Biochemist: This site mixes exposed hydrophobic side chains with acidic and basic ones, so a binder has to cover greasy surface while accommodating both charges. What are the molecules?

Structural biologist: The target is a YlxR family protein from Thermodesulfobacteriota: MRNPARSSREKQMVRTCVGCGGKFTKSELIRYVWCDSGPVPDPAQRALGRGAYCCKQKKCSDRFLKKRKIWRRVFRLSSDL

The starting binder is an antibody Fv: VH: EVQLVESGGGLIQPGGSLRLSCAASGLTFSSSYMHWVRQAPGKGLEWVSVLTTGGDTNYADSVKGRFTISRNNSKNTLYLQMNSLRAEDTAIYYCARQFMFSLGSWGQGTLVTVSS VL: DIQMTQSPSSVSASVGDRVTITCRASQGVSALLAWYQQKPGKAPQLLIYAADNLQSGVPPRFSGSGSGTDFTLTITSLQPEDFASYYCQQGDWDLIFTFGGGTKVEIK

Backbone model:
């Protein structure tokens, strides 16, 4: 392994869609961050904090954003949601 | 309890400027997406602007270029700088905190009247 | 541009009535539609988010449904405190929000 920075960037560019479980590059996904009481979109992908990623397909975002149980897992929240 | 309190409204002539403030408490302000929404007398709600935690903004076409949303996180205060005011800007202005793709918390509003 | 058409613009109803309000988008939107209640002289309050999820503290007589372009708010047994104006709102990941024109629910 000659270039660890390049390898690290490649791993950071791929994320799993929380709606369908598929793997995509970050440019193919909408990033969501936690905002006190719920997920909010981060279209510039620059907000601080843990991110969850979802396909731009409305079906995937609807599944993710309507299922509070998924939120607890992907954002590592307490069980009192 | 989340509280949002707007101030800075008043009577101003067309072409004038006002800056609205929204004091926030009971929330983590620096991690909140904040909005301005307005309502002309006897009319419906009109979205005005959003400010994200990353500093990204968006504006309704009717105010773009004239209004600027900003915040001061150390003061837990959101601002709306309104320049080149017009009669159609007359409205109650609400600040609101985003929850998902909705507005979960609202202030009581401050009235802006733009009239000769 | 997404336009949100809300109907009816007003309805006269009695306590105990079932009231249905519809909101139609000019093109398909996510099931992220919200409903707000606004009493006279007060700020709006979030009632329903993501089409069918009641906000905390909202009585179960309120319900939301729909997807795509057609969304419905239903009050199954109207109470005196429900006489208010109601607004739908859509939002997308570009964070541009659009409200419907509103529905005023009045006492008959």
């Amino acid at each position: 392994m000659r270039n660890p920075a390049r390898s690290s960037r490649e791993k950071q560019m791929v994320r799993t869609c929380v709606g369908c479980g598929g793997k995509f590059t970050k440019s193919e996904l909408i990033r969501y961050v936690w905002c006190d009481s719920g997920p909010v979109p981060d279209p510039a992908q620059r907000a601080l904090g843990r991110g969850a990623y979802c396909c731009k397909q409305k079906k995937c975002s609807d599944r993710f954003l309507k299922k509070r149980k998924i939120w607890r897992r992907v954002f590592r929240l307490s069980s009192d949601l | 309890e989340v509280q949002l309190v707007e101030s800075g409204g008043g009577l101003i002539q067309p072409g004038g400027s006002l800056r609205l403030s929204c004091a926030a408490s009971g929330l983590t302000f620096s991690s909140s997406y904040m909005h301005w929404v307005r309502q002309a007398p006897g009319k419906g709600l009109e979205w005005v602007s959003v400010l994200t935690t990353g500093g990204d903004t968006n504006y309704a076409d009717s105010v773009k270029g004239r209004f600027t949303i900003s915040r001061n996180n150390s003061k837990n205060t959101l601002y709306l700088q309104m320049n080149s005011l017009r009669a159609e800007d007359t409205a109650i202005y609400y600040c609101a905190r985003q929850f998902m793709f909705s507005l979960g918390s609202w202030g009581q509003g401050t009235l802006v009247t733009v009239s000769s | 541009d997404i336009q949100m058409t809300q109907s009816p613009s007003s309805v006269s109803a009695s306590v105990g009535d079932r009231v249905t309000i519809t909101c139609r988008a000019s093109q398909g939107v996510s099931a992220l539609l919200a409903w707000y209640q606004q009493k006279p002289g007060k700020a709006p309050q979030l009632l329903i988010y993501a089409a069918d999820n009641l906000q905390s503290g909202v009585p179960p007589r309120f319900s939301g449904s729909g997807s795509g372009t057609d969304f419905t708010l239903t009050i199954t047994s109207l109470q005196p405190e429900d006489f208010a104006s109601y607004y739908c709102q859509q939002g997308d990941w570009d964070l541009i929000f659009t409200f419907g024109g509103g529905t005023k629910v009045e006492i008959k």

Every structure and outcome here is predicted, with no measurements behind it. Numbering runs sequentially along each chain. Binder residues are marked VH or VL; unmarked ones are the target's.

Biochemist: What would you expect from VH F99P with VL L33F?

Structural biologist: Roughly unchanged predicted binding. In CDR-H3, VH F99 lies against S37 and G38, whereas proline only grazes S37. Neither side chain at VL 33 makes lasting contact. New polar contacts from VL to D62 and K58 may offset the loss. The starting sequence remains the working design.

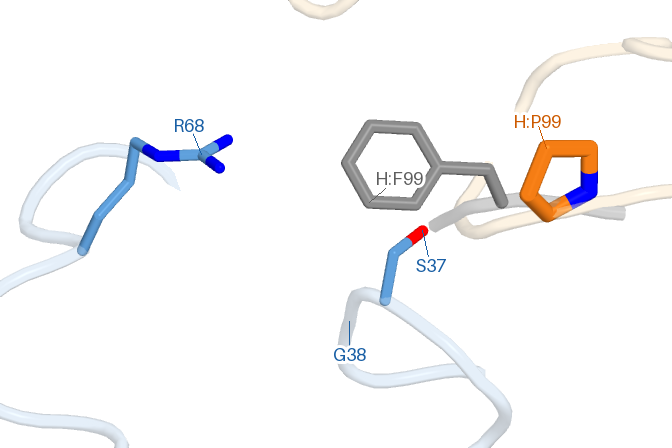
VH F99P near S37 and G38, with the old side chain gray, the new one orange and target residues blue. Here and below, any dashes link polar atoms that lie close in one sampled model; the description keeps to bonds found in a majority of the models.

Biochemist: Does VH G54A make the binder less effective?

Structural biologist: No, it is predicted to be more effective. This CDR-H2 glycine has no stable contact, but alanine nestles against R46 and A47, and its backbone hydrogen-bonds to R46. The methyl probably fills a small gap and steadies the loop. It joins the working design.

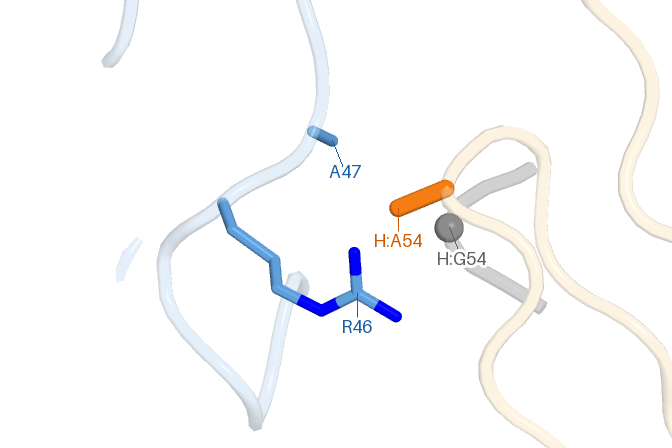
VH G54A beside R46 and A47.

Biochemist: Would VL Y49W be worth keeping?

Structural biologist: Not especially; modelled binding barely changes. This framework position trades a hydrogen bond to R68 for packing against W71, apparently an even exchange. Tyrosine stays.

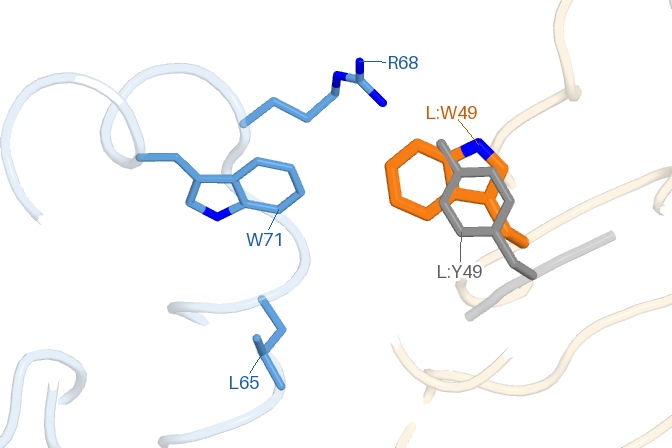
VL Y49W with L65, R68 and W71.

Biochemist: Do VH M100L and VL V29D make a better or a worse binder?

Structural biologist: Neither; the prediction is comparable, and both are dropped. Leucine keeps methionine's contact with W71 and swaps L65 for P39. In CDR-L1, a valine skimming K58 becomes an aspartate near the like-charged D62, a cost that a new hydrogen bond from VL S30 to K66 may balance.

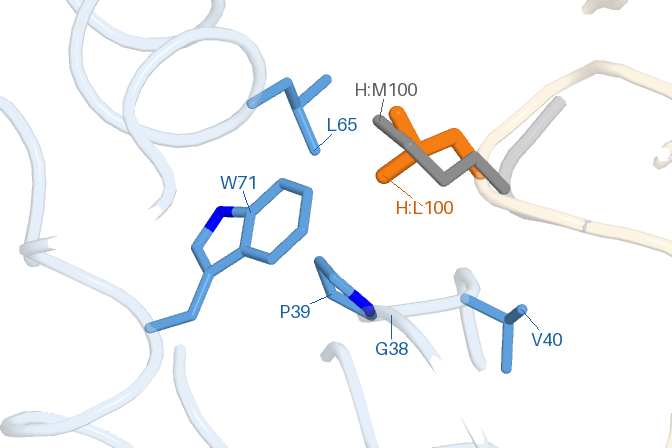
VH M100L among P39, L65 and W71.

Biochemist: Evaluate the effect of VH T28N on affinity.

Structural biologist: There is no discernible effect on computed affinity. The CDR-H1 threonine only brushes D36 and asparagine finds no regular partner, so little seems at stake. The working design stands.

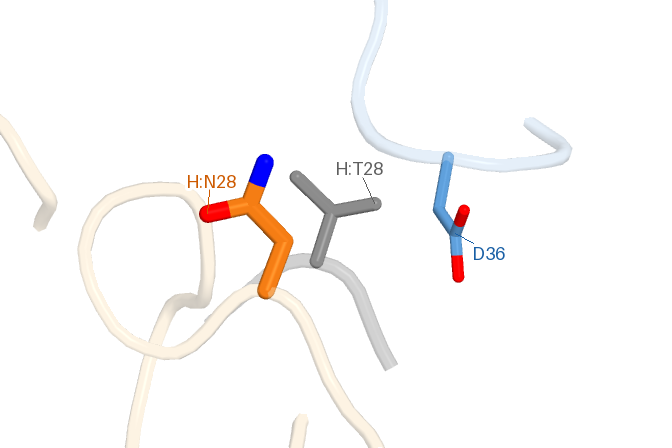
VH T28N near D36.

Biochemist: What should we expect from VL A31R plus VL W93Q?

Structural biologist: Weaker predicted binding, so neither is kept. Alanine sits lightly by D62 and K66; arginine presses against D62 but brings positive charge close to K66. In CDR-L3, tryptophan covers I30 and K56, while glutamine retains only I30. Repulsion, reduced packing or both could be responsible.

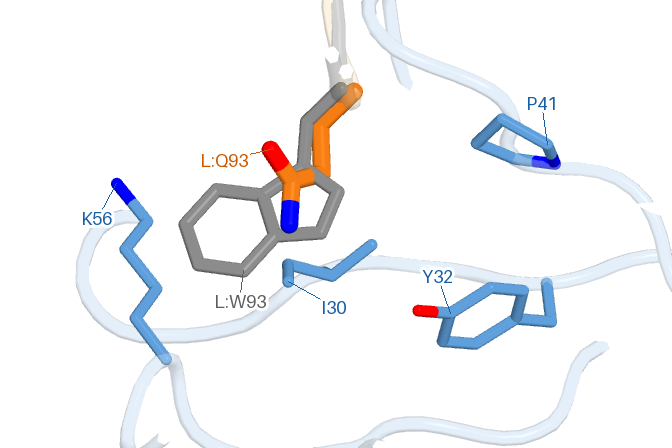
VL W93Q with I30 and K56.

Biochemist: Is the binder less effective with VH A54Y?

Structural biologist: Yes, in the prediction. Tyrosine adds A44 to the contacts with R46 and A47, but the backbone hydrogen bond to R46 disappears, and VL L95 leaves P41. I infer that a methyl fits here, while a ring shifts the interface. Alanine stays.

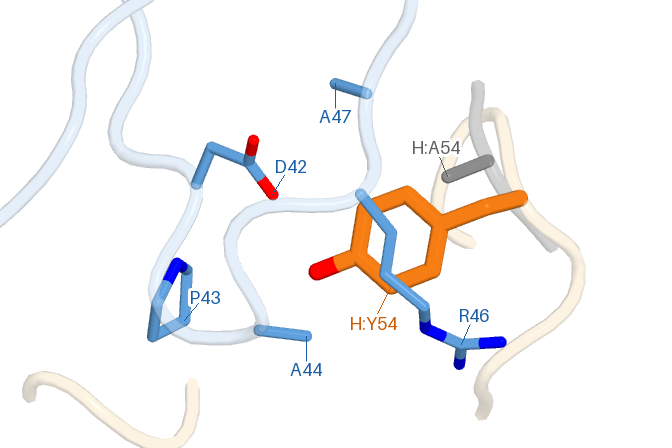
VH A54Y beside A44, R46 and A47.

Biochemist: Would VH S32R and VH Q98F be worth adopting?

Structural biologist: Yes, predicted binding improves, and both enter the working design. In CDR-H1, serine hardly reaches C35 and D36, whereas arginine lies against D36 and forms a salt bridge, as VH R97 gives up its own. In CDR-H3, phenylalanine turns glutamine's glancing contact with V40 and P41 into proper packing, which suits those nonpolar residues. This trial cannot divide the credit.

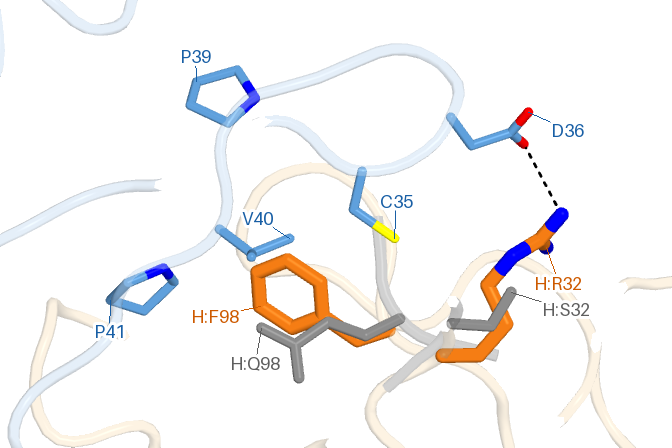
VH Q98F and VH S32R with C35, D36, V40 and P41.

Biochemist: Is the binder better or worse with VH G55D?

Structural biologist: Neither; it is modelled as comparable. Like glycine, aspartate remains at the fringe of R46, and no salt bridge forms despite the opposite charges. We keep glycine.

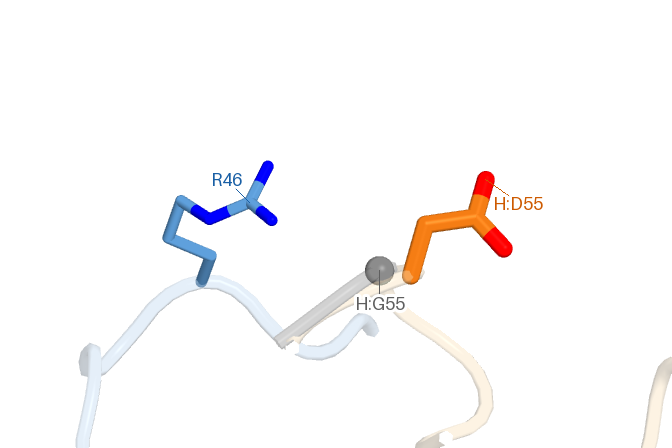
VH G55D near R46.

Biochemist: How do VH G55Q and VL W93F affect affinity?

Structural biologist: Predicted affinity decreases, and both are discarded. Glutamine loses glycine's faint contact with R46. Phenylalanine holds I30 and K56 but misses P43, which tryptophan reaches in the working design. VH A54's packing against R46 and VL D92's salt bridge to K58 also go. The smaller ring may matter, but either mutation could contribute.

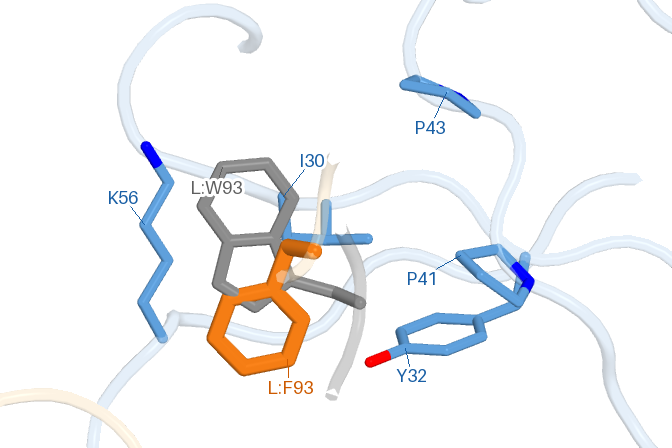
VL W93F with I30, P43 and K56.

Biochemist: What would you expect from VL A31S?

Structural biologist: About the same predicted binding. Serine preserves alanine's backbone hydrogen bond to D62 and adds one from its hydroxyl, which perhaps only repays the cost of displacing water. Alanine is retained.

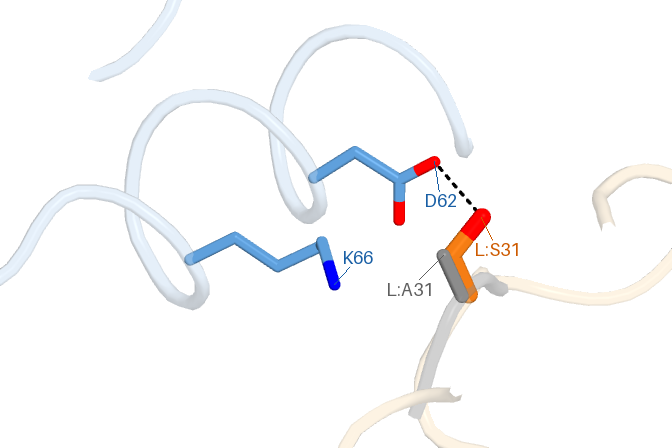
VL A31S beside D62 and K66.

Biochemist: Does VH F98T leave the binder less effective?

Structural biologist: Yes, predicted binding weakens. Phenylalanine covers V40 and P41, while threonine scarcely reaches V40. VH R97 regains its salt bridge to D36, but that does not compensate. This lone mutation suggests that the ring's packing matters, and phenylalanine stays.

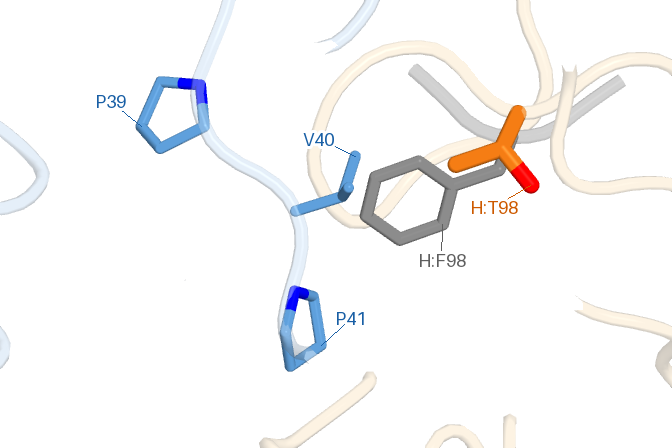
VH F98T against P39, V40 and P41.

Biochemist: Are VH G104D and VL L32M worth keeping?

Structural biologist: Yes, modelled binding improves, and the working design takes both. In CDR-L1, leucine rests on L65; the longer, flexible methionine spans L65 and K66, and neighbouring VL A31 settles against D62. Neither residue at VH 104 makes persistent target contact, so the contacts cannot explain any share it has. Methionine's reach is a plausible cause, but it is not isolated.

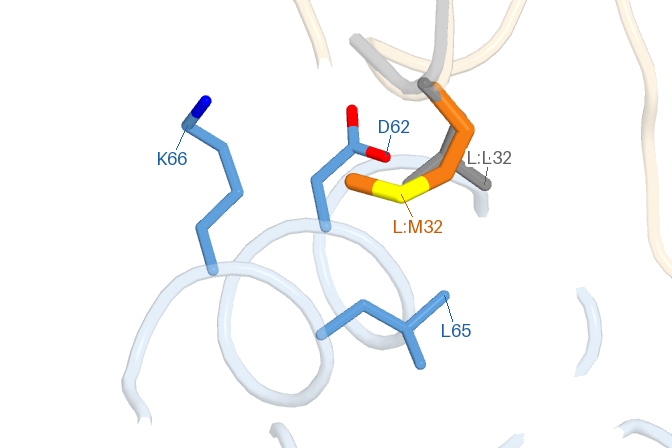
VL L32M with D62, L65 and K66.

Biochemist: Do VH R32T and VH M100I give a better or a worse binder?

Structural biologist: A worse one, by prediction, so neither is adopted. Threonine forfeits arginine's packing against C35 and D36 and its salt bridge to D36. Isoleucine keeps methionine's partners, P39 and W71. That points toward the lost arginine, though isoleucine's branched shape could also cost something.

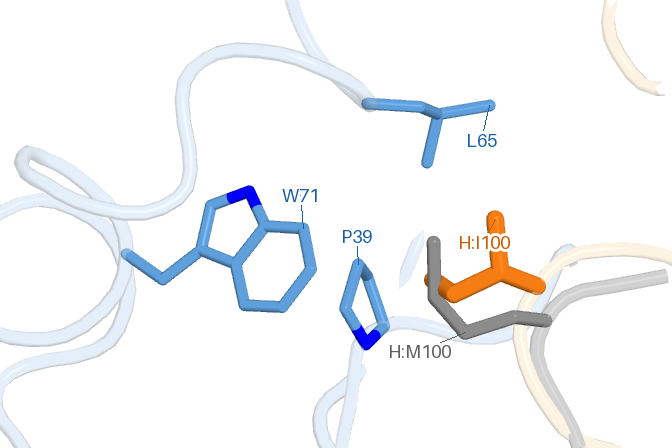
VH M100I near P39, L65 and W71.

Biochemist: Evaluate VH Y33P together with VL L95F.

Structural biologist: Computed affinity is essentially unchanged. In CDR-H1, proline retains V40 but loses tyrosine's packing against P41 and its hydrogen bond to that residue's backbone. In CDR-L3, leucine touches P41, while phenylalanine covers V40 too, so one chain may make up for the other. Neither is carried forward.

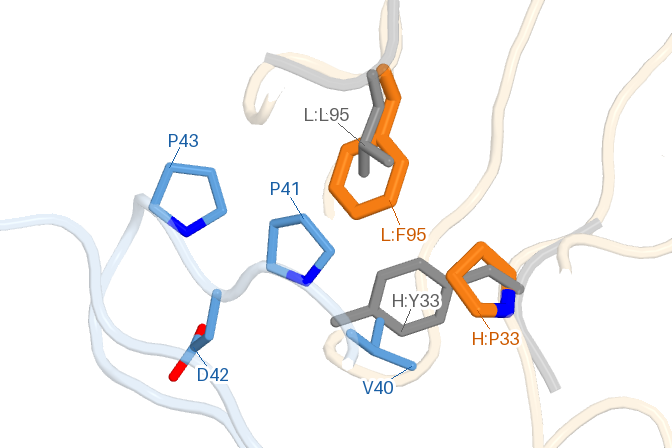
VL L95F and VH Y33P around V40 and P41.

Biochemist: Which design is best overall?

Structural biologist: The one carrying VH S32R, G54A, Q98F and G104D with VL L32M. It is predicted to bind far better than the start, with a confidently modelled interface: VH: EVQLVESGGGLIQPGGSLRLSCAASGLTFSSRYMHWVRQAPGKGLEWVSVLTTAGDTNYADSVKGRFTISRNNSKNTLYLQMNSLRAEDTAIYYCARFFMFSLDSWGQGTLVTVSS VL: DIQMTQSPSSVSASVGDRVTITCRASQGVSAMLAWYQQKPGKAPQLLIYAADNLQSGVPPRFSGSGSGTDFTLTITSLQPEDFASYYCQQGDWDLIFTFGGGTKVEIK

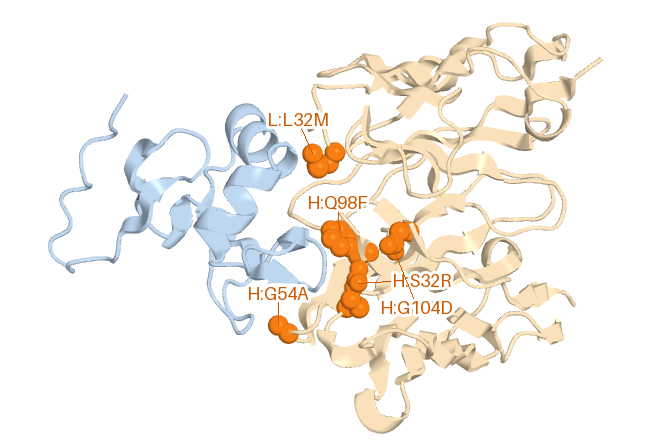
The final complex, with the target pale blue, the binder pale orange and side chains that differ from the start as orange spheres.

Biochemist: What does this target want from a binder?

Structural biologist: The predictions favor a hydrophobic centre, with phenylalanine at VH 98 over V40 and P41, supported by VH Y33, VH F101 and VL L95. Nonpolar side chains such as VH M100 and VL M32 suit W71 and L65, respectively, and tryptophan at VL 93 spans I30 and P43. Beside R46 and A47, VH 54 does best with alanine.

Around that centre, the favored design pairs charges: VH R32 with D36, VH D56 with R46, VL D52 with K66 and VL D92 with K58. The predictions argue against bulk at VH 54 or a small polar residue at VH 98 and, less firmly because those mutations come in pairs, against shrinking VH R32 or VL W93 or placing arginine beside K66. Extra polar groups at the rim bring little predicted benefit.